Engineer: The target is a divergent AAA domain-containing protein from Lachnospiraceae: MDQEKLRITLQIGETIAVEFKRCSNRIENDVYQSVCSFLNRFGGDIYLGVEDDGTVCGVPENAAGDMVKNFIKIISNPNMFTPTIYLSPEIIKYEEKTIIHIHIPISAEVHSFKKEVYDRVDDADVKVTATAQLAMMYIRK

The starting nanobody, numbered sequentially along its chain, is: EVQLVESGGGLVQAGESLRLSCAASGSISNVEVAGWYRQPPGKQREGVAAIAKDDTTVYAESVKGRFAISKANAKNTVYLQMNSLRPEDTAVYYCKVLDDFDNYWGQGTQVTVSS

In silico complex, binder last:
Amino acid sequence: MDQEKLRITLQIGETIAVEFKRCSNRIENDVYQSVCSFLNRFGGDIYLGVEDDGTVCGVPENAAGDMVKNFIKIISNPNMFTPTIYLSPEIIKYEEKTIIHIHIPISAEVHSFKKEVYDRVDDADVKVTATAQLAMMYIRK
Amino acid sequence: EVQLVESGGGLVQAGESLRLSCAASGSISNVEVAGWYRQPPGKQREGVAAIAKDDTTVYAESVKGRFAISKANAKNTVYLQMNSLRPEDTAVYYCKVLDDFDNYWGQGTQVTVSS
Repeated sequence: MDQEKLRITLQIGETIAVEFKRCSNRIENDVYQSVCSFLNRFGGDIYLGVEDDGTVCGVPENAAGDMVKNFIKIISNPNMFTPTIYLSPEIIKYEEKTIIHIHIPISAEVHSFKKEVYDRVDDADVKVTATAQLAMMYIRK
Repeated sequence: EVQLVESGGGLVQAGESLRLSCAASGSISNVEVAGWYRQPPGKQREGVAAIAKDDTTVYAESVKGRFAISKANAKNTVYLQMNSLRPEDTAVYYCKVLDDFDNYWGQGTQVTVSS
């Protein structure tokens, strides 16, 4: 990861393709909702250990490896994430802090997390509840 | 597991009609959406039409007014009526189904429209 490119990304802030998440020692459901919404839209990048304003707080260095392993376990579990996908999060050092970076590609499939479908609208994850919205999302793939 | 089988493709002249069928079999649970995609020669796959569980239909702008999607729930079958066919409709047409949030694809059926 280019340190200057990351610095610029942090200054610009969250977009349709960039999500910042403050994390402690585990990854919460809202991260998987963002993975889902990115897969269902144009893909993107998630940075764990970053506050909404772009401030790098970091994740605990001694927890980062286990956080990545657990993330992979969840997205590989068809009871949690459907269809499953292989993603390889990257542990990055930035200004003495540890960040987890997750790159999410475009998917040809409609994905769900815990049987809920999420779309990406501007910089927000939006639950898709109406069947008409689901059909529109479906055809867009 | 859901298996999808497309039929009804073929060679036709411009202005003619075709009706595609997609029969679903296997462990069908809860079909949220079913639809049709196509891949024209040398181009990326694109969505054509979709029908949701509540019968809401969605169409690509290029086929609106010419194509009609429908379903027969008792037969677990989805149809695409293609009228006023044009050479640019030439493609491999794929059925796709979202069943209990799992994505299933058919193998495709060739549609060729000659001028």

Analyst: All structures and substitution effects here are inferred from computer predictions, not measured.

Engineer: What does G35K do to the nanobody?

Analyst: It is predicted to be very harmful. G35, in CDR1, only grazes target Y138, and with lysine the model finds no reliable binding arrangement. A long, charged side chain probably has no room there.

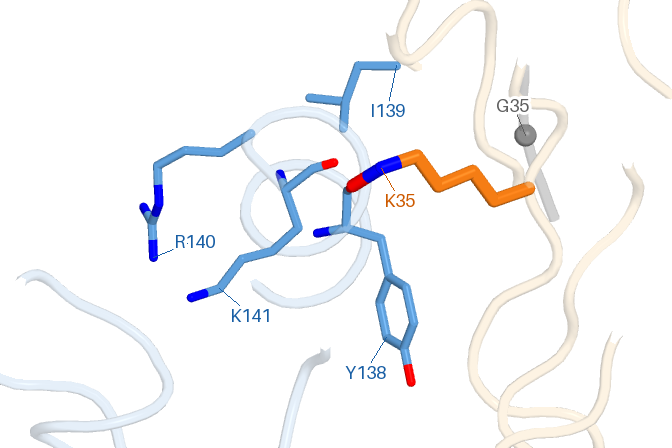
G35K is shown near target Y138, I139, R140 and K141, with old side chains gray, new ones orange and target residues blue. In every panel, a dashed line is a polar contact in that particular model; the description keeps to bonds found in a majority of the models.

Engineer: And D54N/V58T, in CDR2?

Analyst: The modelled interface deteriorates sharply. D54 hydrogen-bonds to target T131, and V58 rests against target A135 and M136, but the variant cannot be placed convincingly. Losing the charge or bringing a hydroxyl to a hydrophobic patch could be responsible.

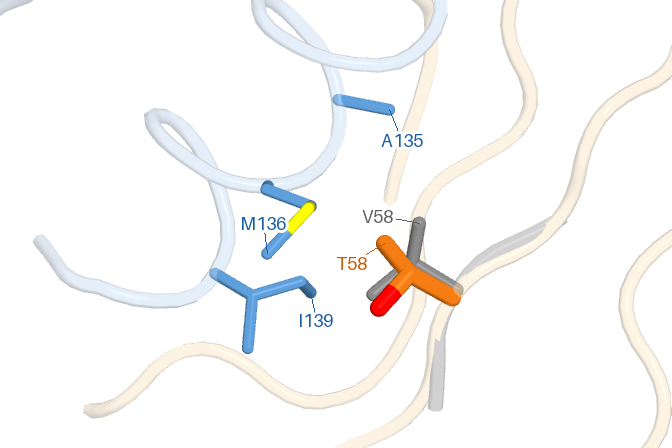
V58T is shown with target A135, M136 and I139.

Engineer: How about N103S, in CDR3?

Analyst: The calculation disfavors it. N103 contacts target E109 and hydrogen-bonds to the backbone of target V110, whereas the shorter serine only brushes E109 and Y138. Binder K53 gains contact with target T131, but hydrogen bonds from binder D54 and V97 disappear. Serine may reach too little of the surface.

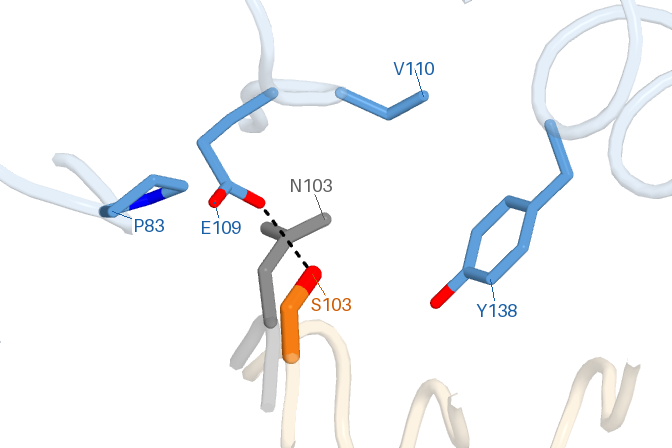
N103S appears beside target P83, E109, V110 and Y138.

Engineer: What happens with V58E/D100E?

Analyst: This design is far less likely to bind, by the model, and has no dependable pose. I suspect the charge replacing V58 suits the hydrophobic target A135 and M136 poorly. However, lengthening D100 in CDR3 could also disturb its salt bridge with target K115.

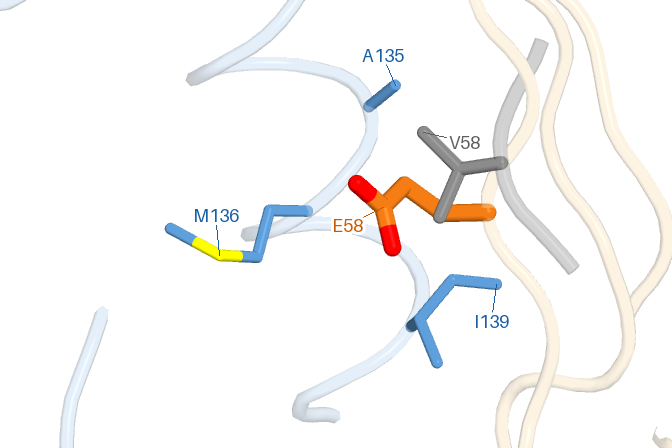
V58E is drawn with target A135, M136 and I139.

Engineer: What about L98M/F101N, both in CDR3?

Analyst: The pair is predicted to diminish binding, and its placement is uncertain. In the starting design, L98 lies against target L134 and Y138, while F101 covers target S112, K115 and V117. A small, polar asparagine may replace that ring poorly, though methionine could contribute.

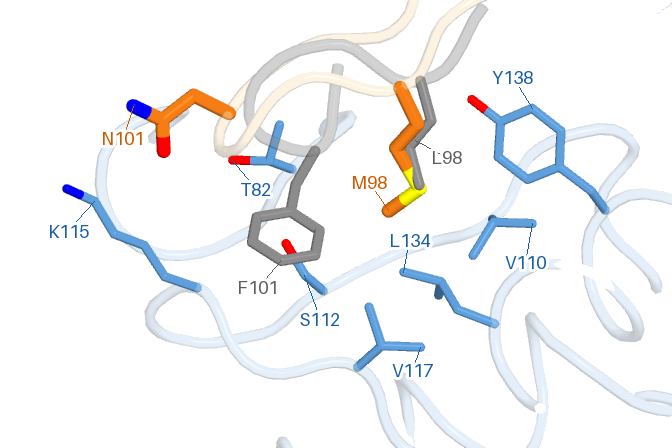
L98M/F101N is shown amid target T82, V110, S112, K115, V117, L134 and Y138.

Engineer: And D102E, in the same loop?

Analyst: It is predicted to be harmless, with no clear benefit. Aspartate hardly reaches target T82, while the longer glutamate settles against it. That contact makes little difference here, so the starting design remains the current lead.

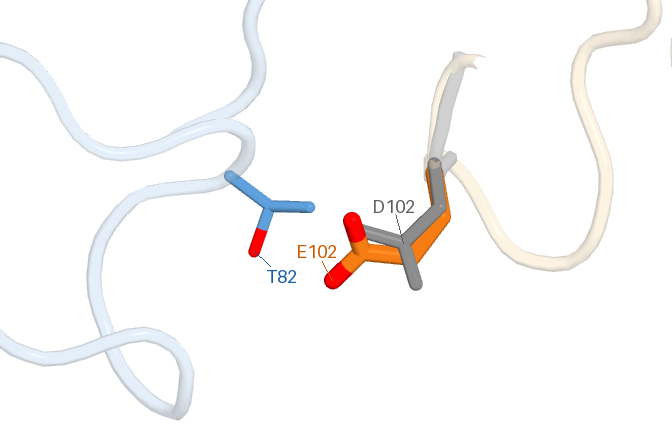
D102E is drawn beside target T82.

Engineer: How does V33G/N103Y fare?

Analyst: The calculation strongly disfavors it and settles on no clear pose. V33, in CDR1, fits against L134, A135 and Y138 on a target helix, and glycine removes that hydrophobic side chain. Tyrosine also replaces the amide that bonds to target V110, so either substitution could matter.

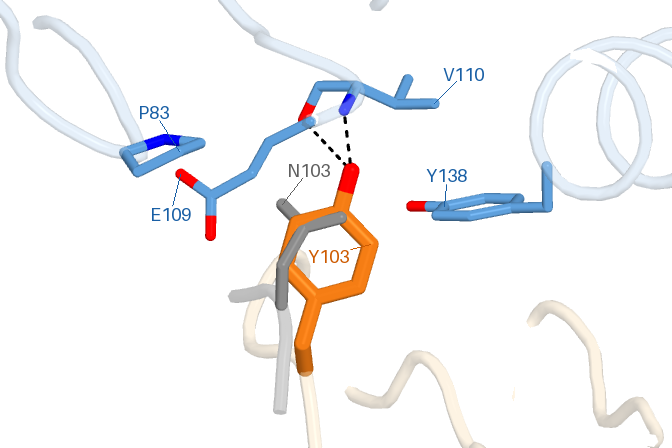
N103Y is shown with target P83, E109, V110 and Y138.

Engineer: What about I28L/N103H?

Analyst: The modelled interface is about as good as before. Neither residue at CDR1 position 28 consistently meets the target. H103 trades asparagine's contacts for target P83. Binder E32, A50 and K53 gain contacts, perhaps offsetting lost hydrogen bonds from D54, K96 and V97. Those bonds therefore look dispensable here, and the substitutions are not kept.

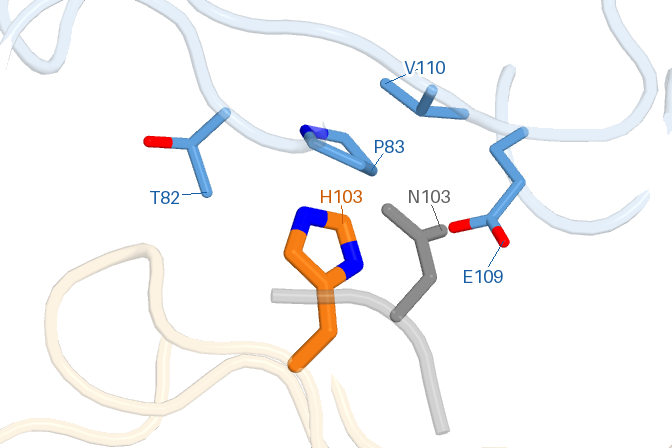
N103H appears with target T82, P83, E109 and V110.

Engineer: And L98M/F101G?

Analyst: It is predicted to be severely harmful, leaving no trustworthy pose. The L98 and F101 side chains are replaced again, but now nothing at 101 can cover target S112, K115 and V117. Since L98M/F101N shares the methionine, the steeper decline points to glycine, perhaps through lost bulk or added flexibility.

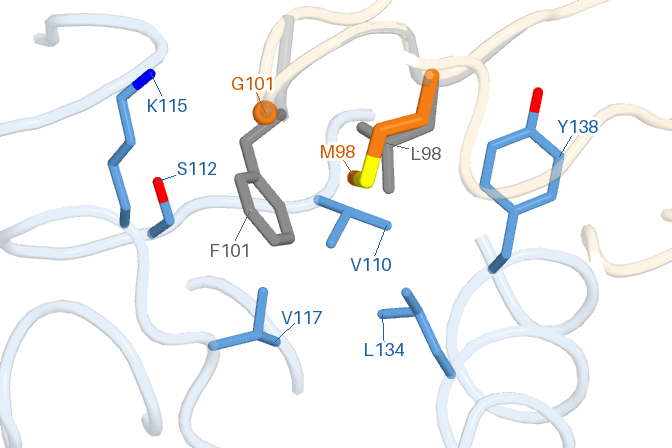
L98M/F101G is overlaid on the earlier design's pose, with target V110, S112, K115, V117, L134 and Y138.

Engineer: What does L98I do alone?

Analyst: It is predicted to boost binding, and becomes the current lead. Isoleucine keeps target Y138 but lets go of L134. Binder E32 also loses L134, while Y37 loses its packing and K96 its backbone hydrogen bond with Y138. These losses don't explain the gain, though branching near the backbone might steady CDR3.

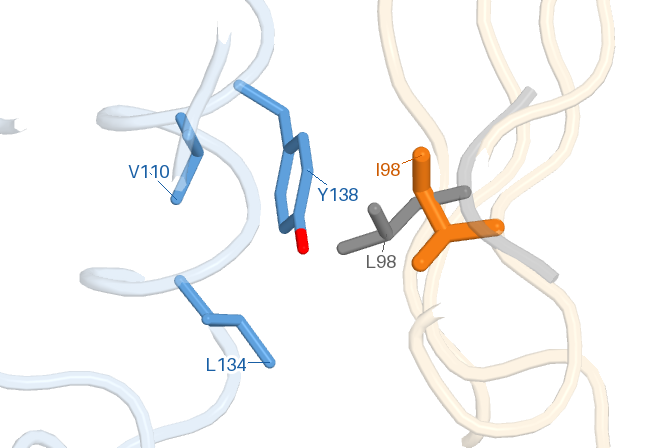
L98I is shown beside target V110, L134 and Y138.

Engineer: What if T56V/F101Y is added?

Analyst: The modelled interface improves, and both substitutions join the current lead. V56, in CDR2, still meets target A132, and Y101 still covers target S112, K115 and V117. Binder A50 gains contact with target A135. Exchanging threonine's hydroxyl for a methyl plausibly suits the nonpolar A132, but neither substitution can take sole credit.

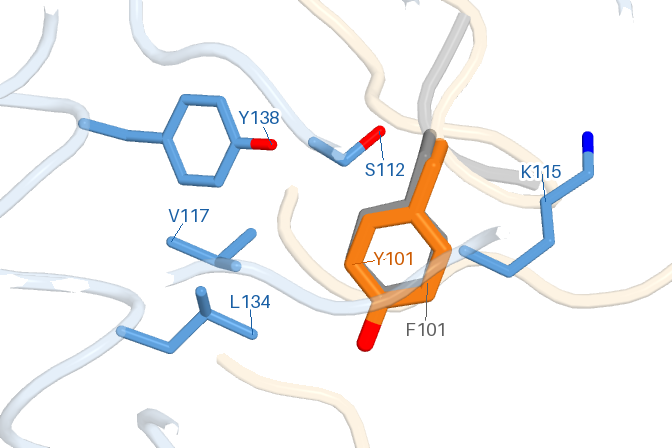
F101Y is drawn with target S112, K115, V117, L134 and Y138.

Engineer: And Y101K?

Analyst: By the model, binding becomes much less likely, with no well-defined pose. Lysine removes the broad ring lying across target S112, K115 and V117, and may be repelled by K115. This single substitution supports a preference for an aromatic residue at 101.

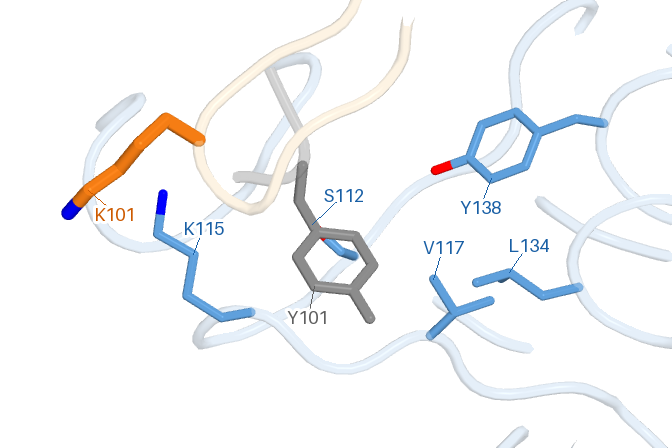
Y101K is overlaid on the earlier design's pose, with target S112, K115, V117, L134 and Y138.

Engineer: How about V56I/Y101F?

Analyst: The calculation is essentially indifferent, so the current lead stays. I56 retains target A132 and F101 retains the ring's partners, although binder A50 loses target A135. Unless the effects cancel, either branched hydrophobic residue serves at 56, and tyrosine's hydroxyl is optional.

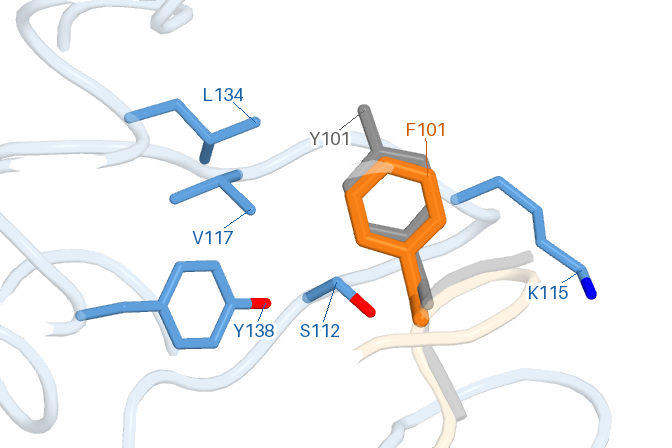
Y101F appears with target S112, K115, V117, L134 and Y138.

Engineer: What comes of V56Q/I98M?

Analyst: It is predicted to be harmful. Q56 still touches target A132, and M98 reaches target V110 as well as Y138. Binder E32 regains target L134, A50 meets target I139, and Y37 shifts its packing from I139 to Y138. Despite the added contacts, these flexible side chains may fit less well than compact, branched ones.

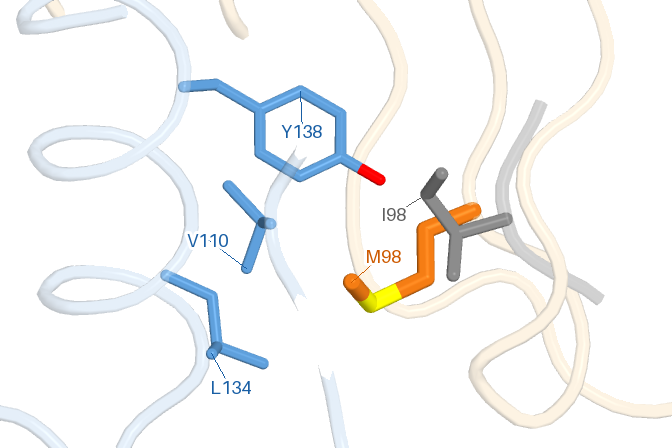
I98M is shown with target V110, L134 and Y138.

Engineer: And A50R/D54Y, in CDR2?

Analyst: The modelled interface deteriorates badly, and the nanobody's position becomes unclear. In the current lead, A50 sits against target A135, while D54 touches and hydrogen-bonds to target T131. Both replacements are much larger, so crowding at either site is plausible.

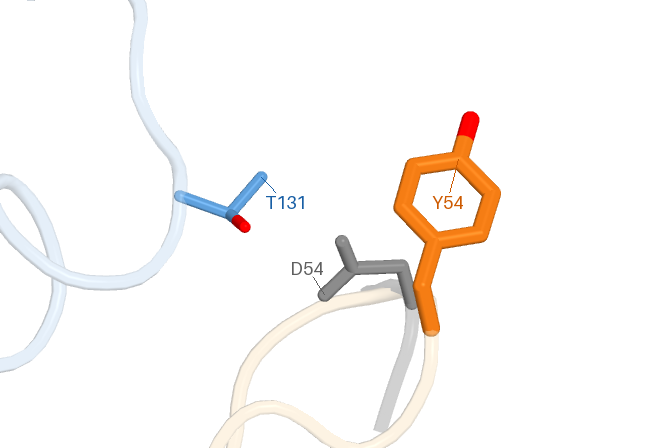
D54Y is overlaid on the earlier design's pose beside target T131.

Engineer: What about A50G/D102E?

Analyst: The calculation favors this design, making it the current lead. G50 gives up target A135 and only skims I139, while E102 reaches target T82. Binder V58 gains target A132, and Y101 forms a hydrogen bond to the backbone of target K115. Removing the methyl may let the surfaces settle differently, but this pair alone can't apportion the benefit.

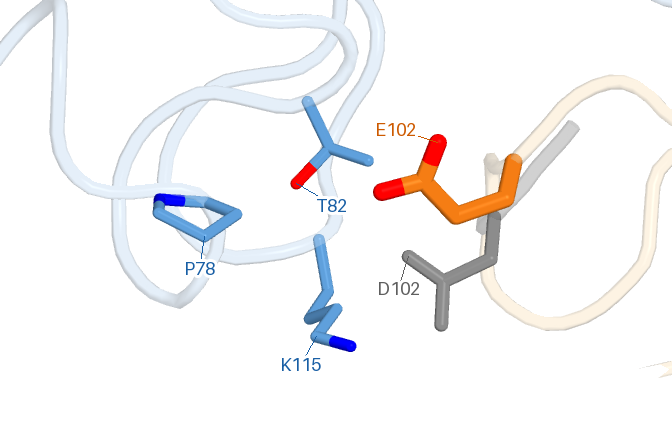
D102E is drawn with target P78, T82 and K115.

Engineer: What does E102D do to that design?

Analyst: It is predicted to diminish binding, so E102 stays. The shorter aspartate withdraws to a marginal contact with target T82, suggesting that reach matters. Glutamate thus contributes here, although it was neutral in the starting design: its value appears to depend on the other substitutions.

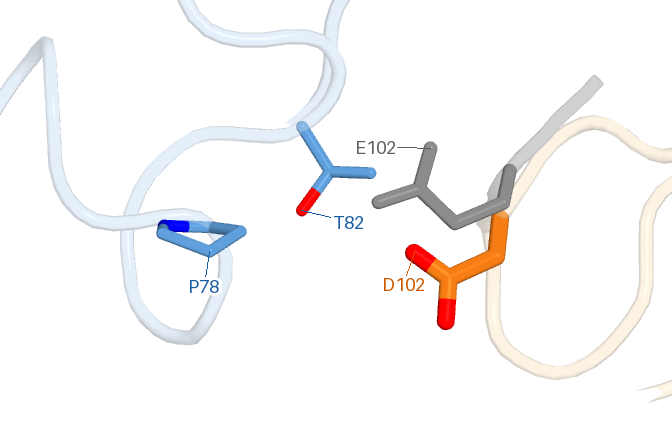
E102D is shown beside target P78 and T82.

Engineer: Which design is best overall?

Analyst: The one carrying A50G/T56V/L98I/F101Y/D102E. It has a confidently modelled interface and is predicted to be far more likely to bind than the start. Its sequence is: EVQLVESGGGLVQAGESLRLSCAASGSISNVEVAGWYRQPPGKQREGVAGIAKDDVTVYAESVKGRFAISKANAKNTVYLQMNSLRPEDTAVYYCKVIDDYENYWGQGTQVTVSS

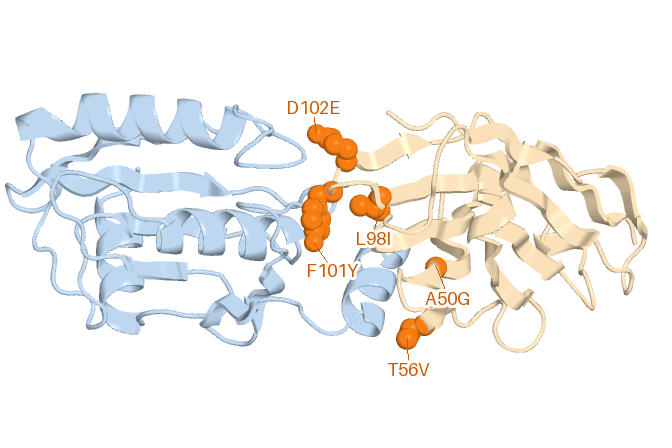
The whole final complex shows the target in pale blue, the binder in pale orange and side chains differing from the start as orange spheres.

Engineer: So what does this target want from a binder?

Analyst: The predictions favor compact hydrophobic side chains along the target helix from T131 to I139. Binder V33 meets L134, A135 and Y138; valine or isoleucine at 56 meets A132; V58 spans A132, A135, M136 and I139; and I98 rests on Y138. Binder A52 and D54 sit at T131, while framework Y37 and G47 hydrogen-bond to the backbone of target Y138 and I139, respectively.

On the neighboring target loops, they favor an aromatic ring at binder 101 over S112, K115 and V117, with binder D100 pairing with K115. In the final design, glutamate at 102 supplies the reach to target T82.

They disfavor lysine at binder 35, lysine at 101 and serine at 103. Less certainly, because the substitutions came in pairs, they argue against small residues at 101, glycine at 33, bulk at 50 or 54, polar replacements at 56 or 58, and methionine at 98.